# Reading a minibinder interface on a Xaa-Pro dipeptidyl-peptidase domain

Target, a Xaa-Pro dipeptidyl-peptidase C-terminal domain-containing protein from Terriglobia: MSNPNAAAYIVQGIGGNTEGSGYRWAFAHPVLRFQIPAIEHPKFILDFALPSETFRVTGPVTLTIAFNGHMFDRPRFDTAGLQHYEREVPPGLLHPDSINLVSIDPDKVYTAPADGAKLGFPLSRAGFIE

Starting design, a 78-residue minibinder: NRMLETIVRMLNYSEENYKDTIKFILWVLFGGKENSSYRRAVKELQKMSKEEVIKAFREYDESGKYIRLPDGEKVRVN

In silico complex, binder last:
Amino acid sequence: MSNPNAAAYIVQGIGGNTEGSGYRWAFAHPVLRFQIPAIEHPKFILDFALPSETFRVTGPVTLTIAFNGHMFDRPRFDTAGLQHYEREVPPGLLHPDSINLVSIDPDKVYTAPADGAKLGFPLSRAGFIE
Amino acid sequence: NRMLETIVRMLNYSEENYKDTIKFILWVLFGGKENSSYRRAVKELQKMSKEEVIKAFREYDESGKYIRLPDGEKVRVN
Repeated sequence: MSNPNAAAYIVQGIGGNTEGSGYRWAFAHPVLRFQIPAIEHPKFILDFALPSETFRVTGPVTLTIAFNGHMFDRPRFDTAGLQHYEREVPPGLLHPDSINLVSIDPDKVYTAPADGAKLGFPLSRAGFIE
Repeated sequence: NRMLETIVRMLNYSEENYKDTIKFILWVLFGGKENSSYRRAVKELQKMSKEEVIKAFREYDESGKYIRLPDGEKVRVN
């Protein structure tokens, strides 16, 4: 996954062009789609950030992560800056060898004063690994 | 130490996106500012081995101030 077909993974709630490459803004209700091969013990991973400027306003952020409409986890991130999340996915949440929908809802967003955009967090990577 | 641990994990999982991951880490550390120091750091760290990149970020984590480039020059990070 070099220069990502990241646009092909986006269903909604994630900004366009990765200017500066390597990230896109996630908004209030980000949804991605993944075709996932049959993996015995898949892990879900997120690399993202809570920038200091937005964190000053929101404070700690809890992400509600759901697969195919079923809640997977609600991790809480209580520091500003770079974040890495990983967790093994229990059986039954993913459809092997199929399209899976992933939502990553922040409980708080920063509402930009200029245009009212609801900025959640800059997302660098989301995916599944063995 | 928490920041360094996060950086190391991001780099270990980055694989094909390794250079973009470096760029994202630096973008966050420079506070979203793409000044000349940021651009210099991106260019130089993207050429380095993973071990050298981790060493550079370890040095930044310890100093809180700068990233040391391969030529020994320090670039300040707010």

The site is a sheet surface that includes the target's I45, D47, F48, A49, L82, H84, E86, P122, S124 and R125, bordered by a loop running from G20 to Y23. The binder lays two helices across it. Helix 1 faces the strand carrying L82 and H84, while helix 2 reaches from L82 to the loop.

All structures here are computed, and every statement about binding is a prediction drawn from a modeled interface, not a measurement. Each variant is built on and compared with the working design, meaning the best one so far.

## Helix 1 and its flanks

Q: What does M3Q do near the start of helix 1?

A: It is predicted to improve binding. The binder's M3 has no consistent contact with the target, whereas Q3 rests against the target's L82. Glutamine may suit this edge because it can touch a leucine while leaving its polar tip in water. M3Q joins the working design.

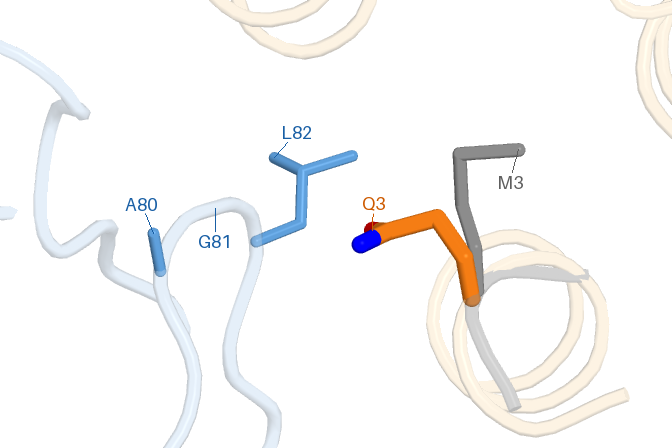
M3Q near the target's A80, G81 and L82, with the old side chain in gray, the new one in orange and target residues in blue. Each close-up shows one of several predicted models, with close polar atoms joined by dashes; the text follows the consensus of the predictions, so the two can differ.

Q: How does N17S fare in the loop after helix 1?

A: Predicted binding is about the same. Asparagine grazes the target's N3, and serine grazes its R125 instead. Neither small polar side chain engages firmly, and the working design keeps N17.

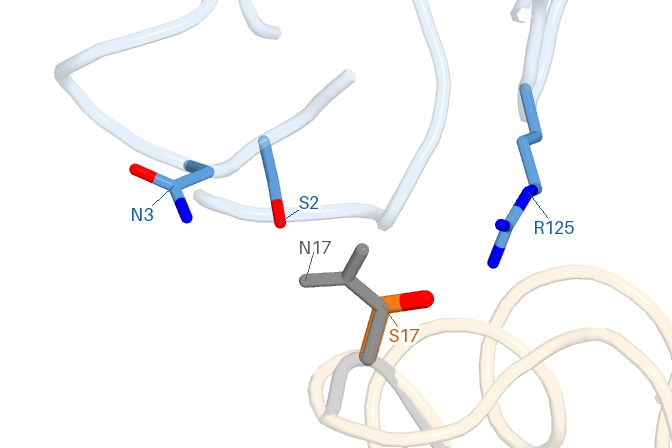
N17S with the target's S2, N3 and R125.

Q: What happens with N1S + R9P?

A: The pair is expected to help. Binder position 1 stays clear of the target, and proline lies against the target's H84 as arginine did. Elsewhere, the binder's D20 gains a hydrogen bond to the target's S2, while Q3 loses its contact with L82. Proline often strains a helix, so the gain is surprising, and neither mutation can be credited separately. Both are carried forward.

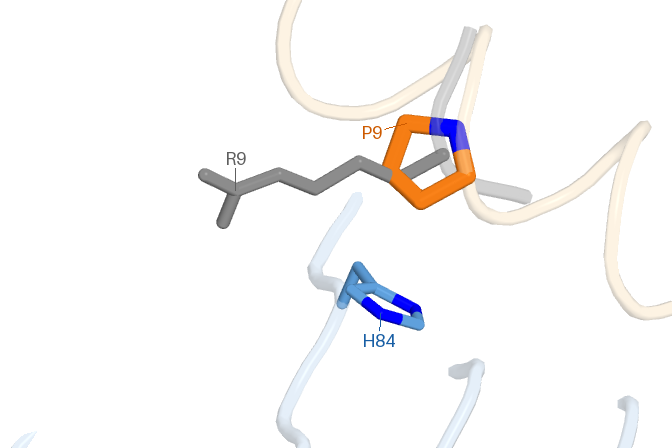
R9P beside the target's H84.

Q: What about S14A, at the end of helix 1?

A: The model sees essentially no change in binding. Serine and alanine both just brush the target's R125, so the hydroxyl appears to contribute little. S14 stays.

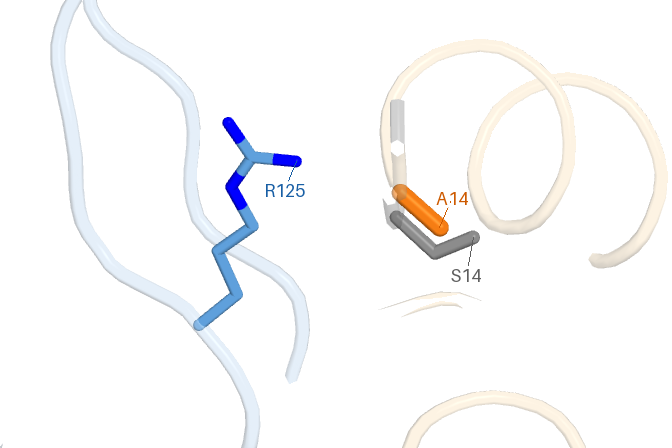
S14A near the target's R125.

## Across the sheet, from Y23 to E86

Q: How does helix 2 respond to F24L + L29F?

A: This variant is far less likely to bind, by the model, and has no reliable docked structure. In the working design, the binder's F24 nestles among the target's Y23, F48, A49, L82, P122 and S124, while L29 only skims L82. Leucine may fill that pocket less well than a flat ring, but added bulk at 29 could also be responsible. Both mutations are dropped.

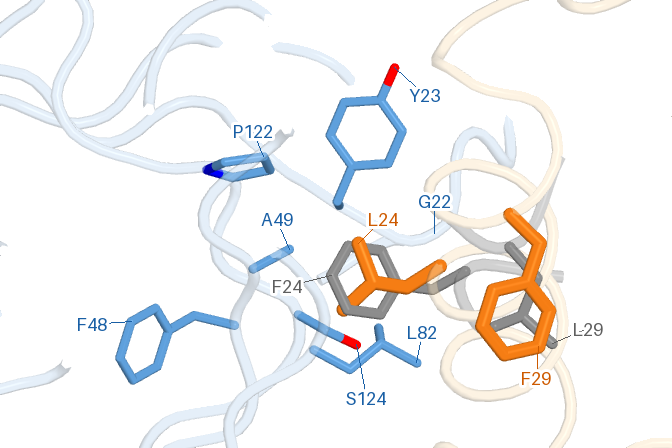
F24L + L29F with the target's Y23, F48, A49, L82 and P122.

Q: What is the effect of Y13D?

A: It is predicted to impair binding. The binder's tyrosine lies against the target's I45, H84, E86 and I129 and hydrogen-bonds to E86. Aspartate retains a backbone hydrogen bond to R125 but gives up the rest and puts a negative charge near E86. Lost packing and repulsion are both plausible causes in this setting, and Y13 stays.

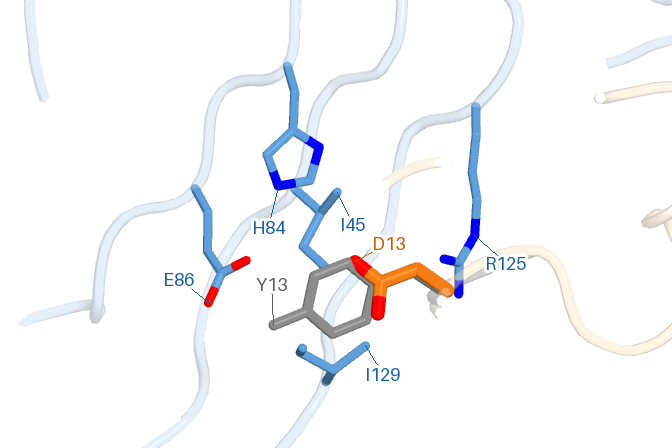
Y13D among the target's I45, H84, E86, R125 and I129.

Q: How does D20N + F24K compare?

A: It is expected to hurt badly, and the model cannot place the binder with confidence. The binder's D20 had hydrogen-bonded to the target's S2 and touched G22. Asparagine is a modest change there, whereas lysine brings a charge to the largely nonpolar F24 pocket. That makes F24K the likelier cause, though the pair does not prove it. Neither is kept.

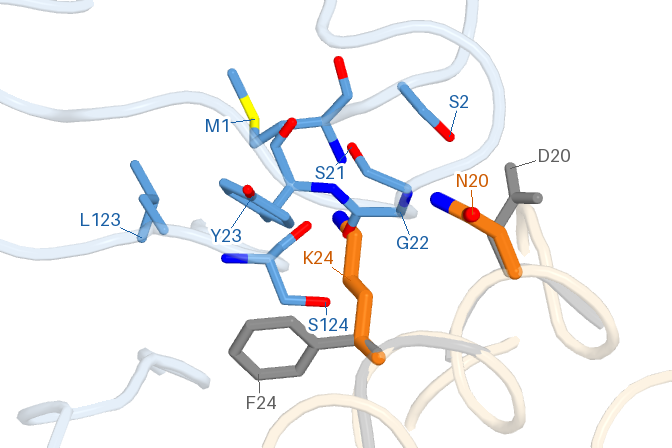
D20N + F24K laid onto the working design's pose, near the target's S2, G22, Y23 and S124.

Q: What does P9G do?

A: It is predicted to impair binding sharply. Proline sits against the target's H84, which glycine hardly reaches. A new salt bridge between the binder's R2 and the target's D78 does not make up the difference. Position 9 seems to need a side chain to cover the histidine, and glycine may also loosen the helix. P9 stays.

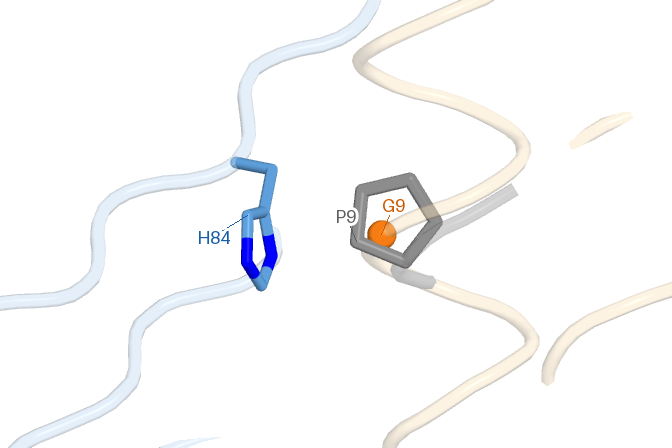
P9G beside the target's H84.

Q: And F24S?

A: By the model, the variant is much less likely to bind, with no dependable pose. This time the mutation stands alone, so the loss belongs to binder position 24. A small polar serine presumably leaves empty the space that phenylalanine fills between the target's Y23, F48 and L82. F24 is retained.

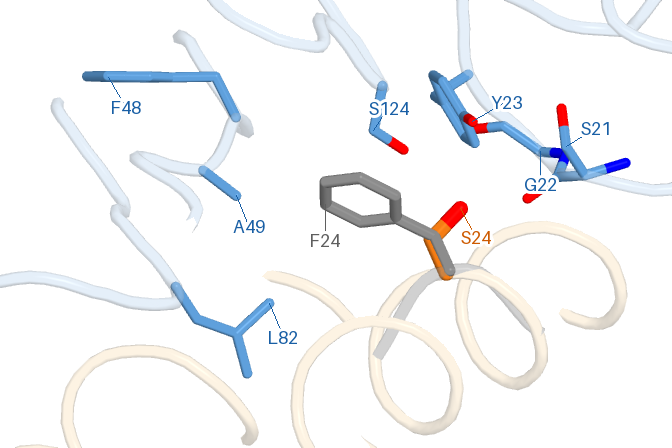
F24S laid onto the working design's pose, among the target's Y23, F48, A49, L82 and S124.

## The strands around D47 and H84

Q: How does M10I fare?

A: It is expected neither to help nor to hurt. Isoleucine meets the target's D47 and L82 just as methionine does, suggesting that a nonpolar side chain of similar size can do the same job. The working design keeps M10.

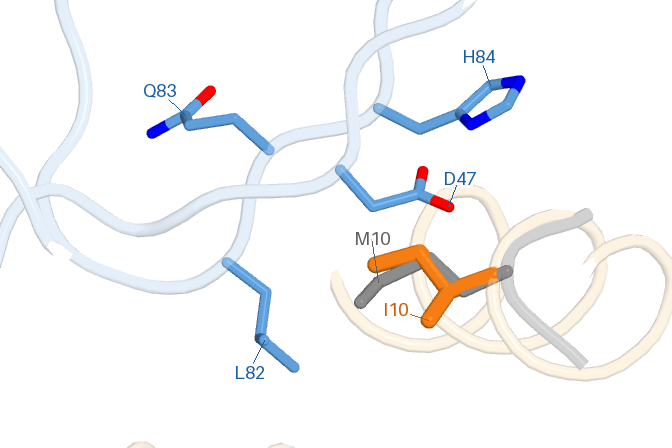
M10I with the target's D47, L82, Q83 and H84.

Q: What comes of P9K + Y13D?

A: Together they are predicted to improve binding greatly. Lysine takes over proline's contact with the target's H84. D13 sits against the target's I45 and D47 and hydrogen-bonds to H84, although it is close to the negative charges of D47 and E86. The binder's M10 also picks up a contact with Q83.

Y13D alone was unfavorable beside P9, so context matters. Lysine may offset the local negative charge, or removing proline may let the helix settle differently. Without a variant carrying only P9K, we cannot tell whether D13 contributes or is simply tolerated. Both enter the working design.

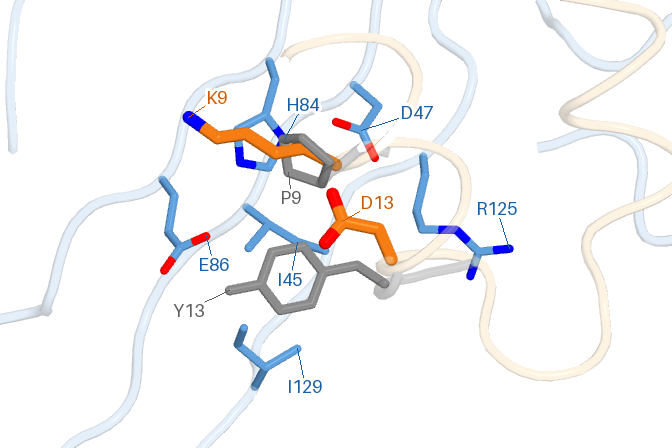
P9K + Y13D with the target's I45, D47, H84 and E86.

## The binder's loops and the rim of the site

Q: What follows from E15G + P70S?

A: The variant is less likely to bind, by the model. Both positions lie in binder loops and have no lasting target contact before or after. The binder's D13 gains a backbone hydrogen bond to the target's R125 and is no longer close to E86, while D20 settles against S2. These contacts do not explain the decline; greater loop flexibility is one possibility. The pair is dropped.

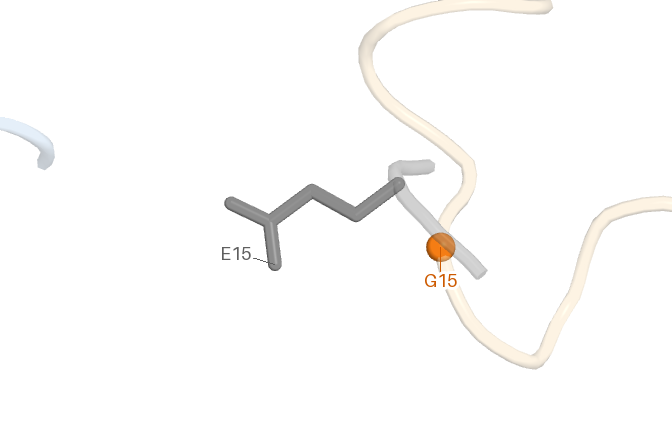
E15G, with no target residue close enough to be drawn.

Q: What does D13N + D20E do?

A: It is expected to hurt. N13 removes the charge near the target's D47 and E86, but also loses the packing on I45 and D47 and the hydrogen bond to H84, making only a backbone hydrogen bond to R125. The longer E20 loses the bond to the target's S2 and merely grazes S2 and G22. Either loss could account for the result, and both aspartates stay.

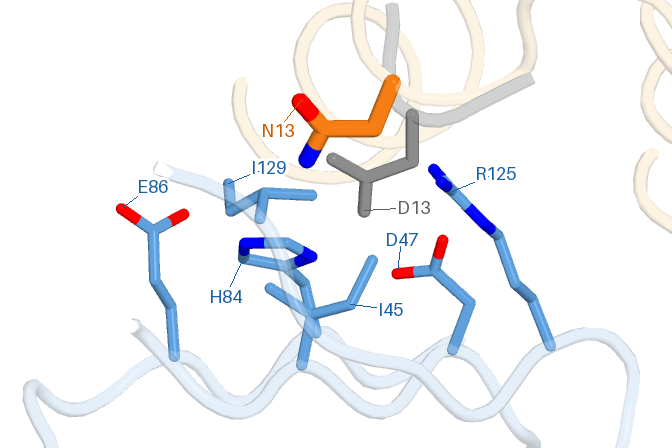
D13N with the target's I45, D47, H84, E86 and R125.

## Where the helices meet L82 and Y23

Q: How about I7F + F24L?

A: The pair is predicted to impair binding severely, and no trustworthy pose emerges. The binder's I7 and F24 both touch the target's L82 in the working design. A ring at 7 may crowd it, while leucine at 24 may underfill the pocket. Both variants containing F24L fare badly, though each carries another mutation. The working design is unchanged.

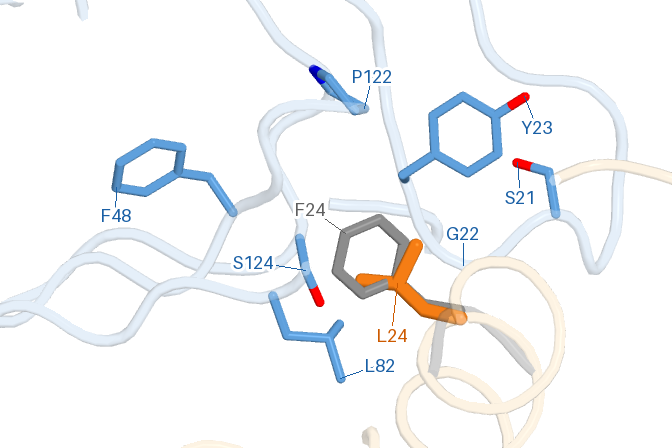
F24L laid onto the working design's pose, among the target's Y23, F48, L82 and P122.

Q: What happens with I7S?

A: It is expected to hurt a great deal. Serine scarcely reaches the target's L82, and the binder shifts: its M10 loses Q83, and its D13 no longer packs against I45 or D47. Isoleucine's nonpolar contact apparently helps hold the rest of helix 1 in place, so I7 stays.

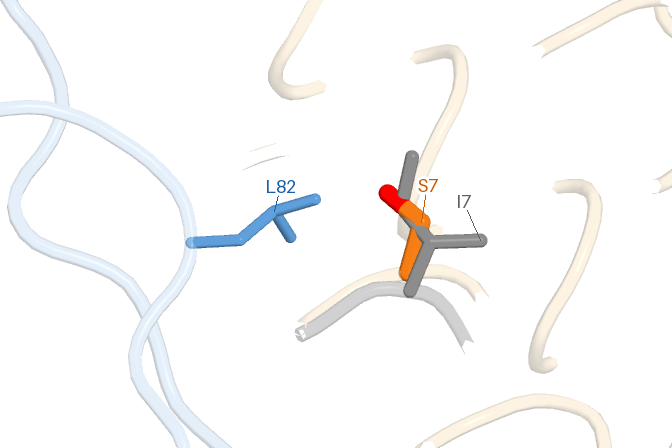
I7S beside the target's L82.

Q: How does D20N + W27Y compare?

A: Binding is far less likely, by the model. N20 preserves the hydrogen bond to the target's S2 but packs against S2 instead of G22. Y27 touches and hydrogen-bonds to the target's Y23, yet loses tryptophan's contact with P122. On helix 1, M10 loses Q83 and D13 loses I45, while D13 moves away from D47's charge and gains a backbone bond to R125. The smaller ring may cover too little surface, but the two mutations are not separated. Neither is adopted.

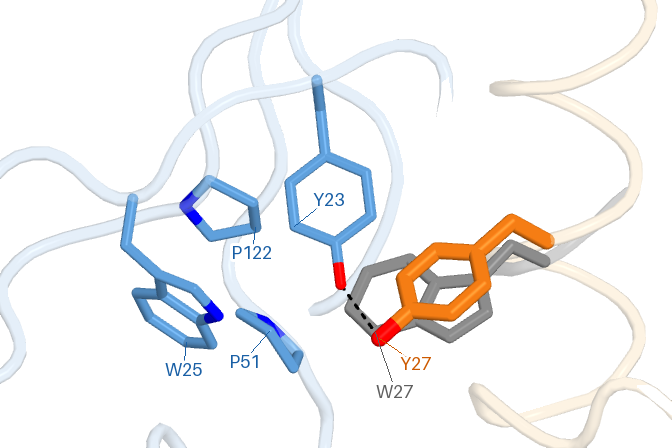
W27Y with the target's Y23, W25, P51 and P122.

## The space between D47 and Q83

Q: What does M10Y do?

A: The predicted effect is a large impairment of binding. Tyrosine keeps methionine's contacts with the target's D47, L82 and Q83 and adds hydrogen bonds to the backbone of F48 and Q83. However, the binder's D13 pulls away from I45 and D47. The bulky ring may prop the helix off the sheet, a reminder that extra hydrogen bonds need not mean a better fit. M10 stays.

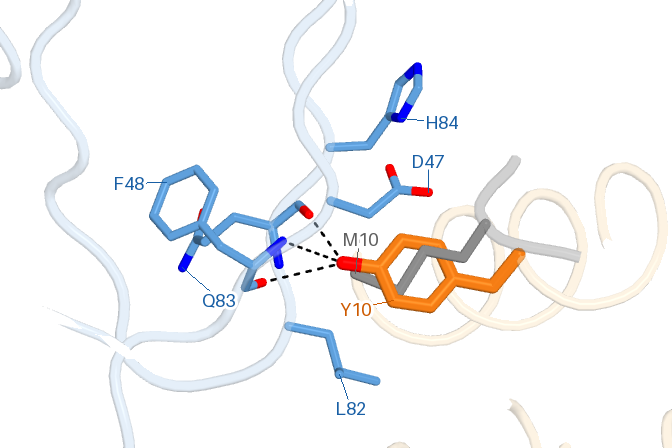
M10Y among the target's D47, F48, L82, Q83 and H84.

Q: And M10A?

A: It is expected to hurt heavily. Alanine loses the target's L82 and Q83 and only brushes D47, although the binder's D13 gains a backbone hydrogen bond to R125. Taken with isoleucine and tyrosine, this suggests a space sized for a medium nonpolar side chain. M10 is retained.

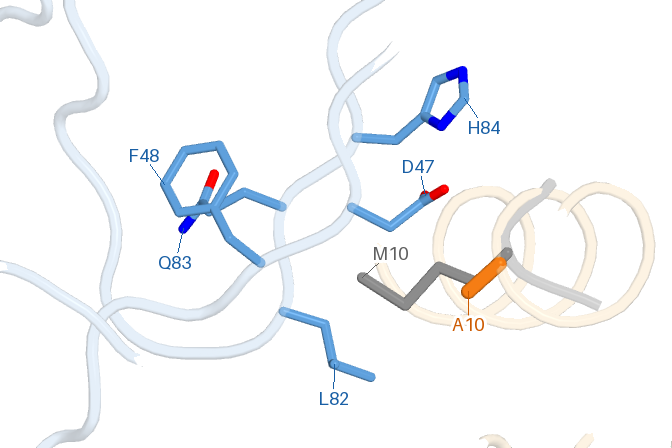
M10A among the target's D47, F48, L82, Q83 and H84.

## What the target wants

The best design overall comes from the P9K + Y13D variant and differs from the start by N1S + M3Q + R9K + Y13D. It has a confidently modeled interface and is predicted to bind far better than the starting design.

Final design: SRQLETIVKMLNDSEENYKDTIKFILWVLFGGKENSSYRRAVKELQKMSKEEVIKAFREYDESGKYIRLPDGEKVRVN

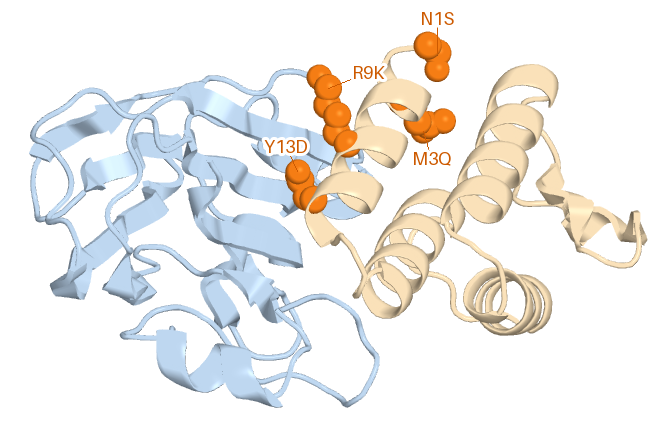
The whole final complex, with the target in pale blue, the binder in pale orange and side chains that differ from the start as orange spheres.

The predictions favor a nonpolar core around the target's L82. On helix 2, the binder's F24 fills the pocket lined by the target's Y23, F48, A49 and P122, and every variant replacing it loses a reliable pose. W27 beside it looks worth keeping, though it was changed only in a pair. The binder's T6, K23, I25 and V28 also line the interface but remain untested.

On helix 1, the model favors isoleucine at 7 and a medium nonpolar residue at 10, where isoleucine matched methionine in an earlier working design. Position 9 needs a side chain that reaches the target's H84, and the favored combination is K9 with D13. At the rim, D20 supplies a short polar link to the target's S2.

The predictions argue against serine at binder positions 7 or 24, glycine at 9, alanine or tyrosine at 10, and aspartate at 13 while proline occupies 9. Across this site, they favor side chains that fit the available space and keep both helices seated.